Mutations in a minibinder against YbeY

The target is endoribonuclease YbeY from Desulfitobacterium hafniense.

Target sequence: MYLDINWEEDSIPENERGSLTGLLEQGIAKAVHLSAESEEAEVSLTLVDDARIHELNRDYRGVDRPTDVLSFALQEERSDEPDILDYEDHLLGDIIISVERARAQAIDYGHSFERELVYLAVHGTLHLLGYDHMEEADKEKMRRQEEAVMSQIGLLR

Starting binder sequence: GPERTLRLFGLIYSGDSNPPFRAEITVPVENPFLEEIIRDFFEERFPMLMPSVEKALARFRRRRQ

In silico complex, binder last:
Amino acid sequence: MYLDINWEEDSIPENERGSLTGLLEQGIAKAVHLSAESEEAEVSLTLVDDARIHELNRDYRGVDRPTDVLSFALQEERSDEPDILDYEDHLLGDIIISVERARAQAIDYGHSFERELVYLAVHGTLHLLGYDHMEEADKEKMRRQEEAVMSQIGLLR
Amino acid sequence: GPERTLRLFGLIYSGDSNPPFRAEITVPVENPFLEEIIRDFFEERFPMLMPSVEKALARFRRRRQ
Repeated sequence: MYLDINWEEDSIPENERGSLTGLLEQGIAKAVHLSAESEEAEVSLTLVDDARIHELNRDYRGVDRPTDVLSFALQEERSDEPDILDYEDHLLGDIIISVERARAQAIDYGHSFERELVYLAVHGTLHLLGYDHMEEADKEKMRRQEEAVMSQIGLLR
Repeated sequence: GPERTLRLFGLIYSGDSNPPFRAEITVPVENPFLEEIIRDFFEERFPMLMPSVEKALARFRRRRQ
């Protein structure tokens, strides 16, 4: 698994970024491991402020408000035959997280900022792996996978 | 085998969204302008996906060799 982090929001001190990167890598890698048979995957993660994610949410989804996480995926339609773009690496996509909203949600939920940030990254990763909310069964399946990941990396508590 | 098309989906999920925003494009695999058509479609509608699109197109070129 390969993770590329773009630190566009600057409130996280440089001396904290190494350990935070490690936690993000653990969460994303575990999500990939539990949800796919291959651990070869590429994920881009961009940490932004509320203003930036608001612009992205408005421009790409038509929703004129901020959100906590956006995931941008490119997928080929599944079929009985091998995918045309089926390739050696899993090009999963891009995850955009608002640092400001993650901090606020951590306070509201009563857990650490690190836990909230990793949770949002795991949530975004599951979307990139094809989990969605089209049916209630799909929502529950996704929630169980999120809980499994967070439990295995010790961040639920 | 049967004629093949490449069908790609650009998907945008939010932390609380239901359902995701979705756009799709279908291009015949043998279309000589396939890469330009796909690139132009996503660049106009989904510029954030362009790094992923370019990686996918590069892999498509390699597989055709």

All structures and outcomes here are computed, and none is confirmed by experiment.

Problem: In the starting binder, S14 on the first strand touches target R61 and hydrogen-bonds to T67, while A56 on the second helix grazes target L74 and L85. Tighter or looser binding after S14W/A56W?

Solution: Looser, by prediction, so the starting design stays. W14 contacts target N57 and T67, and W56 meets target L74, but the binder shifts and its S52 and V53 leave L74. One or both tryptophans may be too bulky.

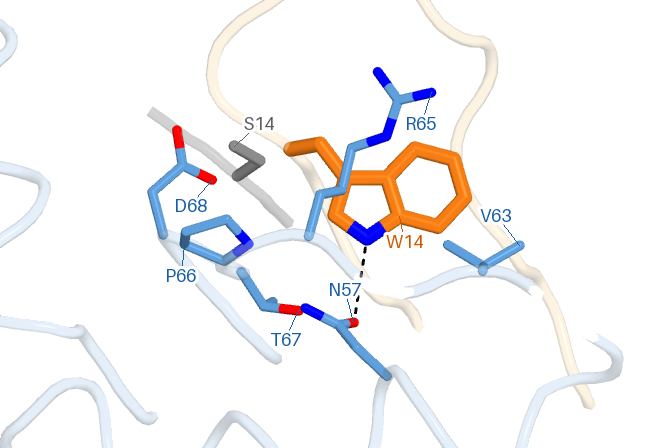
S14W near target N57 and T67, with the old binder laid onto the new pose (old side chain gray, new one orange, target blue). Each close-up shows one of several predicted models, with close polar atoms joined by dashes; a bond that most other predictions lack is treated as absent in the text.

Problem: After S14R alone, replacing that same serine beside target R61 and T67, how well does this binder bind?

Solution: Far less well, the prediction says, and the mutant is dropped. It cannot be placed reliably on the target. A long, positive side chain plausibly crowds and repels target R61.

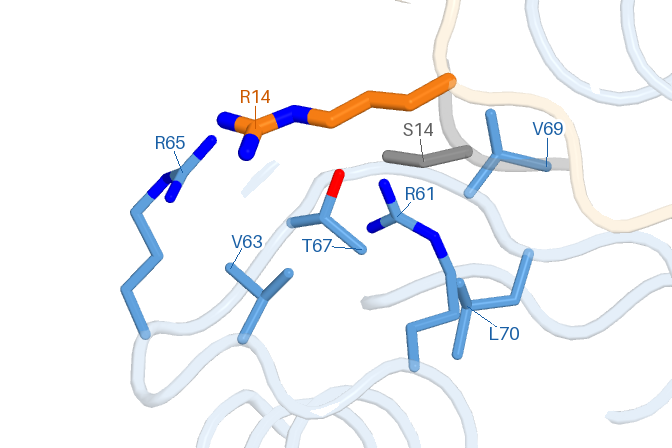
S14R laid onto the earlier pose, near target R61, R65 and T67.

Problem: Binder F21 on the second strand rests on target R61, and S52 on the second helix touches target L74. Does F21V/S52L make the binder stick better?

Solution: Yes, predicted binding improves, making this the best design so far. V21 still touches target R61, while L52 reaches both L74 and L91 of the target. Leucine probably suits these nonpolar neighbours better than serine, though neither mutation is tested alone.

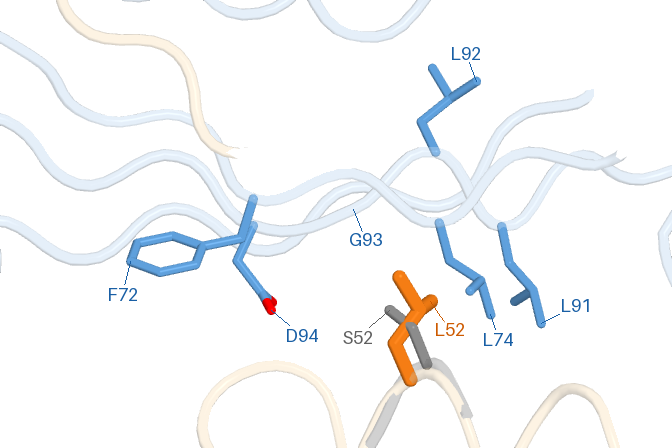
S52L among target F72, L74 and L91.

Problem: Binder L6 now touches target I84, Y13 target S71 and H127, P47 target Y60, and R63 target Y87. With L6N/Y13R/P47D/R63K, does the binder become less sticky?

Solution: Yes, it is modelled as less sticky and set aside. N6 and D47 hydrogen-bond to target E76 and Y60 respectively, and K63 forms salt bridges with target D86 and E88. R13 keeps its backbone bond to target S71 but stops packing against it. The new polar contacts may not repay the loss of nonpolar surface.

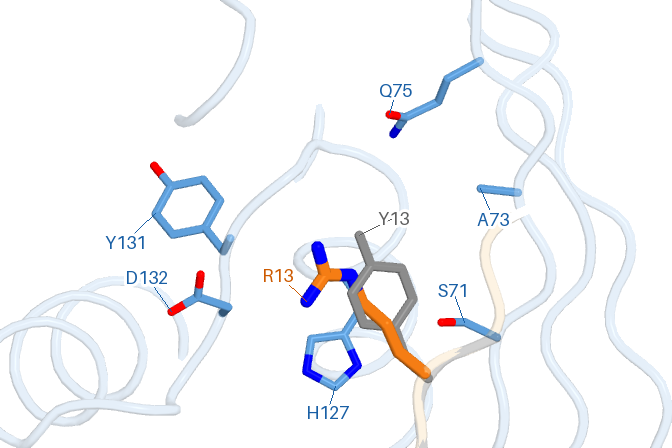
Y13R beside target S71, H127 and D132.

Problem: On the binder's first strand, L8 lies against target E76 and I84, and Y13 against target S71 and H127. Tighter or looser after L8T/Y13H?

Solution: Much looser in the prediction, so neither is kept. T8 loses target E76, and H13 hydrogen-bonds to target H127 but gives up packing against S71. The smaller side chains may support the strand less well.

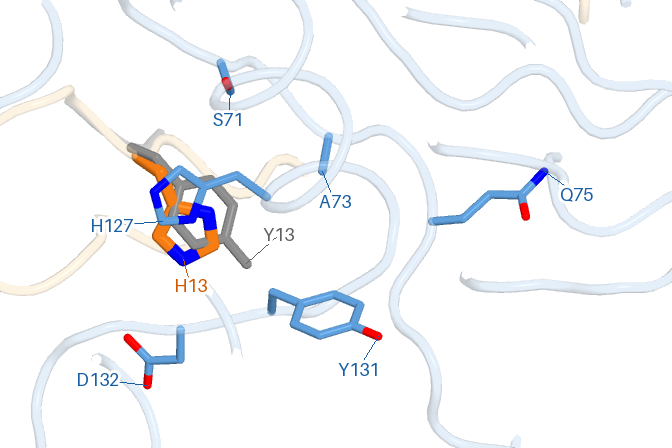
Y13H beside target S71 and H127.

Problem: Binder R22 on the second strand has no lasting target contact, and A56 only brushes target L74, I84, L85 and L91. After R22Q/A56M, how well does it bind?

Solution: About as well as before, by computation, so the best design so far stands. Q22 stays free and M56 settles against target I84 and L85, extra packing that brings no evident net gain.

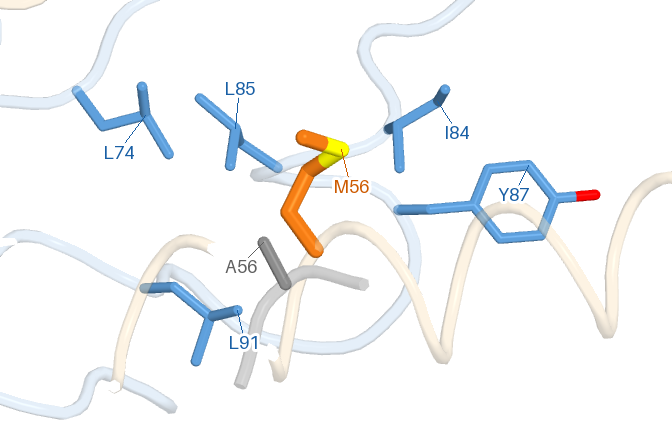
A56M near target L74, I84 and L85.

Problem: Binder Y13 touches target S71 and H127, loop residue G15 shares a backbone hydrogen bond with target V69, K55 meets target E42 and L91, and R63 target Y87. Does Y13S/G15Y/K55I/R63Y improve binding?

Solution: No, predicted binding worsens, and the mutant is dropped. Y15 reaches target D68, Y119 and H123 but loses the V69 bond. S13 packs less, I55 cannot form the salt bridge to target E42, and Y63 moves to target I84. The lost bonds may outweigh the added packing.

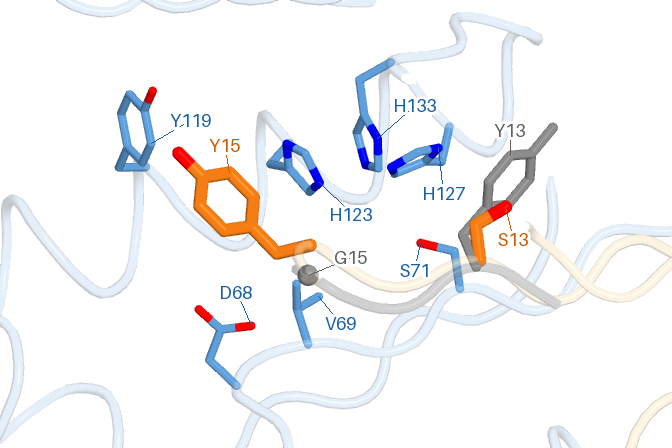
Y13S and G15Y near target V69, S71, H123 and H127.

Problem: Binder R4, in the opening loop, forms a salt bridge with target E81. With R4E, does the binder become less sticky?

Solution: No, it is predicted to be stickier and becomes the best design so far. E4 has no stable partner, but binder I12 gains a backbone hydrogen bond to target R61, F46 meets target Y60, and L52 target A73. The local contacts do not explain the gain; perhaps releasing the loop lets the rest settle better.

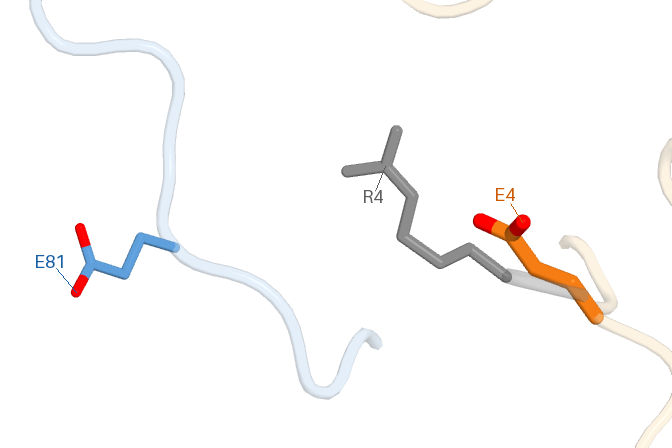
R4E with target E81.

Problem: Binder L8 touches target E76, S14 now hydrogen-bonds to target R61, G15 pairs with target V69, and N18 skims target R61 and H133. Tighter or looser after L8N/S14Q/G15H/N18W?

Solution: Far looser, as modelled, and the mutant is discarded. No dependable binding arrangement emerges. Crowding at binder positions 14 and 15 would fit the earlier mutants, but the cause is not isolated.

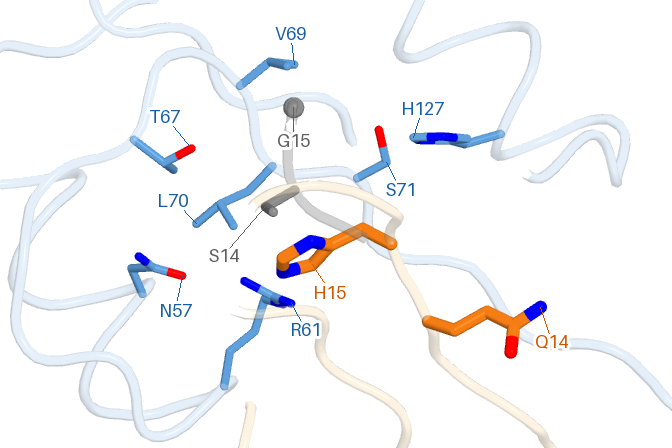
S14Q and G15H laid onto the earlier pose, near target R61, T67 and V69.

Problem: Binder L8 and L11 rest on target E76 and Q75 respectively, while S17 grazes target H133 and K139, and R62 target D86. After L8R/L11Q/S17E/R62K, how well does it bind?

Solution: It is expected to bind much less well, so nothing is kept. R8 and E17 gain salt bridges to target E76 and K139, but Q11 leaves target Q75, and the contacts that came with R4E disappear. Salt bridges may be poor substitutes for the strand's leucines.

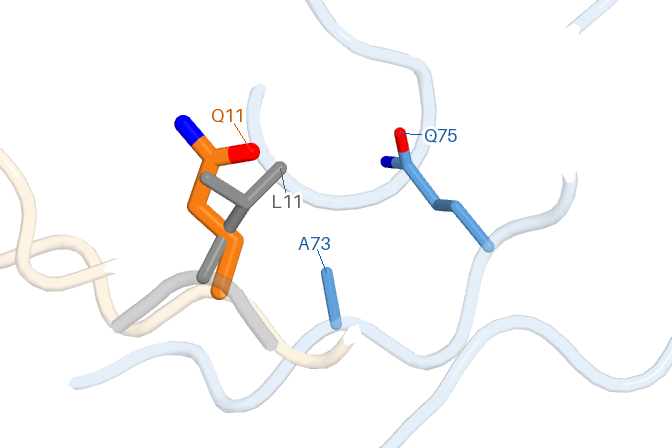
L11Q beside target A73 and Q75.

Problem: Binder R7 holds target E77 by backbone bond and salt bridge, L11 touches target Q75, D16 brushes target R61 and R65, and F42 on the first helix meets target L74. Does R7N/L11M/D16T/F42Y make it stick better?

Solution: No, computed binding is worse, and the mutant is dropped. Y42 adds target L85, but N7 lets go of target E77 and M11 of target Q75. The binder shifts and its F9 loses a backbone bond to target Q75, suggesting that the paired strands partly unzip.

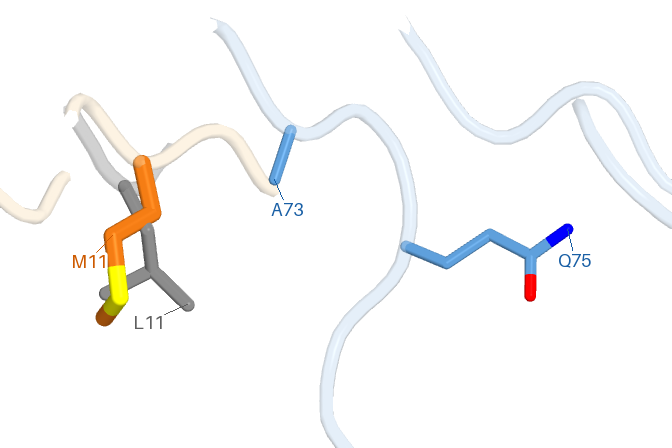
L11M beside target A73 and Q75.

Problem: Binder R45 on the first helix makes only glancing contact with target Y60. With R45V, is the binder less sticky?

Solution: Yes, by prediction, so arginine stays. V45 has no steady partner, binder F46 and M48 lose contacts with target Y60, and I12 loses its bond to target R61. Valine, which suits helices poorly, may disturb the adjoining loop.

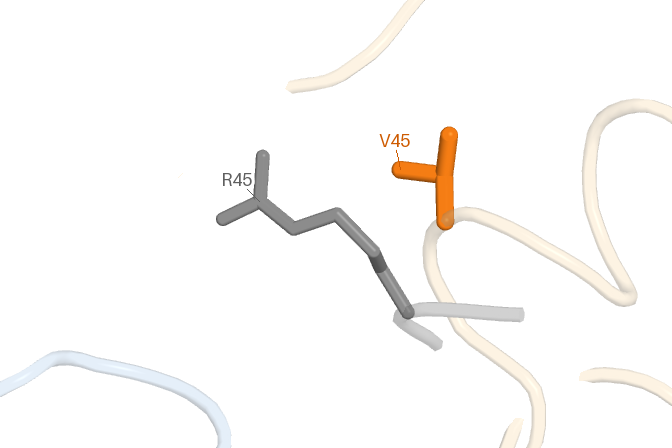
R45V, with no target residue near enough to draw.

Problem: Binder S17 and N18 skim target H133, loop residue F46 touches target Y60, and M48 on the second helix lies against target L56, Y60 and F72. Tighter or looser after S17G/N18E/F46Y/M48Q?

Solution: Tighter in the prediction, and this becomes the best design so far. G17 and E18 remain peripheral, Y46 keeps target Y60, and Q48 keeps target Y60 and F72 while losing L56. Binder D16 regains a salt bridge to target R61, which may help, but no single mutation can take the credit.

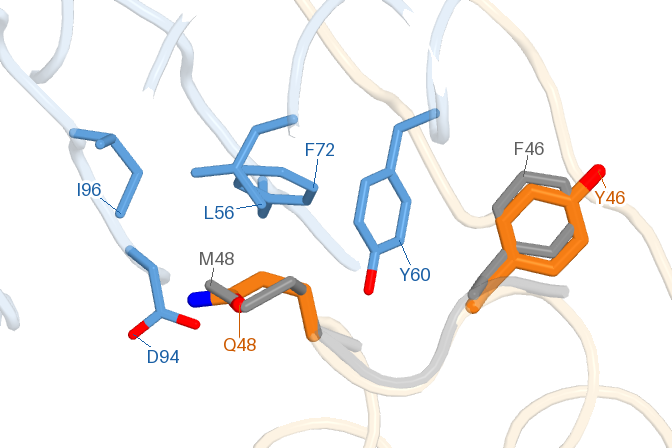
M48Q and F46Y near target L56, Y60 and F72.

Problem: Binder L6, early in the first strand, leans on target E76. After L6Q, how well does it bind?

Solution: Less well than before, as computed, so leucine stays. Q6 hardly reaches target E76. Leucine probably covers the nonpolar stem of that glutamate better than a polar side chain does.

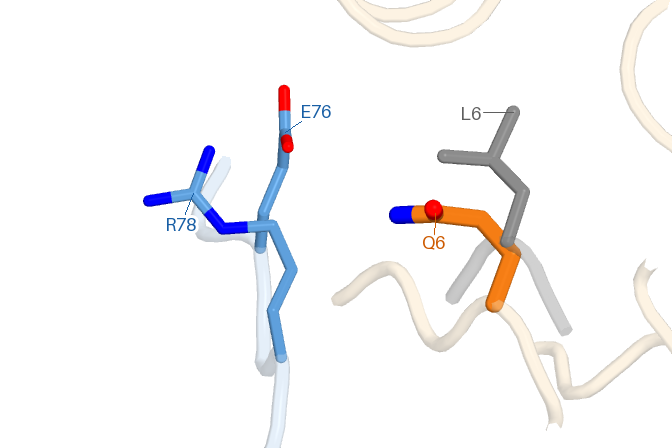
L6Q near target E76 and R78.

Problem: Binder L11 touches target Q75, S14 target R61 and T67, Q48 target Y60 and F72, and L52 target A73, L74, L91 and G93. Does L11E/S14D/Q48L/L52A make it stick better?

Solution: No, predicted binding is far worse, and none is kept. D14 gains a salt bridge to target R61 but loses T67. E11 loses target Q75, L48 target Y60, and A52 target A73 and G93, while binder D16 comes close to the similarly charged target D68. Thinner packing and repulsion may both contribute.

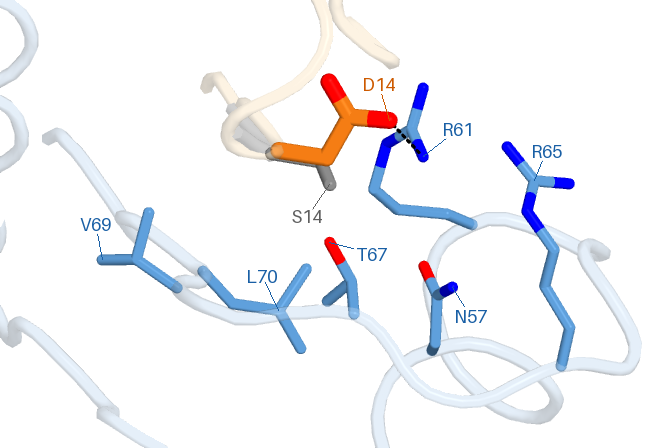
S14D near target R61 and T67.

Problem: Binder G15 pairs backbone to backbone with target V69. With G15I alone, does the binder become less sticky?

Solution: Yes, it is modelled as less sticky, so glycine stays. I15 touches target D68, V69 and H123, but the backbone bond goes, as it does with tyrosine. This loop probably needs glycine's small size and flexibility.

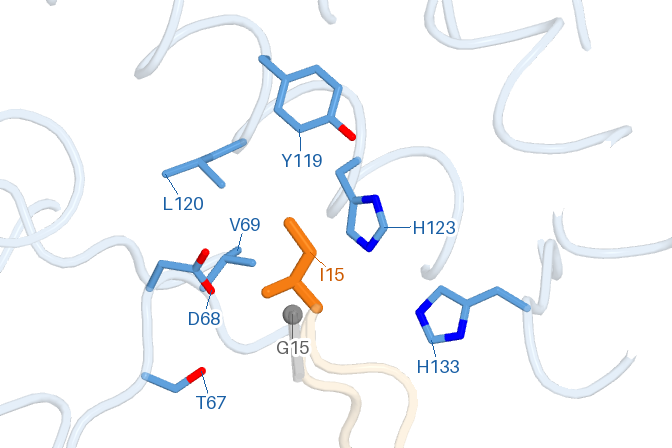
G15I among target D68, V69 and H123.

The best design overall carries R4E/S17G/N18E/F21V/F46Y/M48Q/S52L. It is predicted to bind far better than the starting design, with a confidently modelled interface.

Final binder sequence: GPEETLRLFGLIYSGDGEPPVRAEITVPVENPFLEEIIRDFFEERYPQLMPLVEKALARFRRRRQ

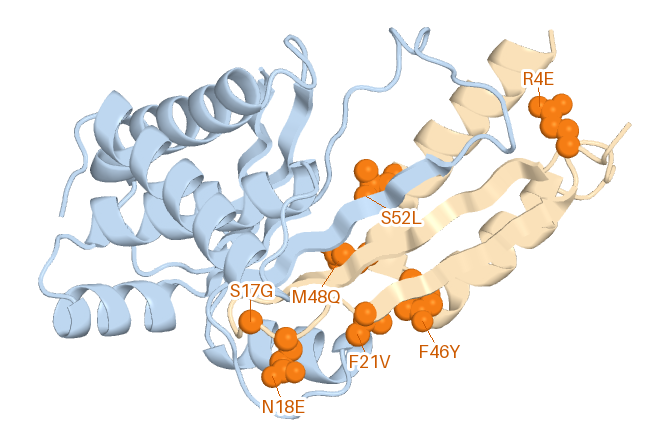
The final complex, with the target pale blue, the binder pale orange and side chains that differ from the start as orange spheres.

The predictions favor a binder strand and adjoining loop whose R7, F9, L11, Y13 and G15 pair with the backbone of target E77, Q75, A73, S71 and V69. Single mutations support leucine at binder position 6, a small serine at 14 and glycine at 15. Combined mutations suggest, less directly, keeping arginine at 7, leucines at 8 and 11, and tyrosine at 13.

Beside the strand, they favor nonpolar binder F42, L52 and V53 around target L74, with binder I12 and Y46 through L49 covering target Y60 and F72. Binder R45 is worth keeping despite its faint contact, and glutamate is preferred to arginine at position 4. They disfavor bulk at binder positions 14 and 15, and new salt bridges or packing gained at the expense of the strand's existing contacts.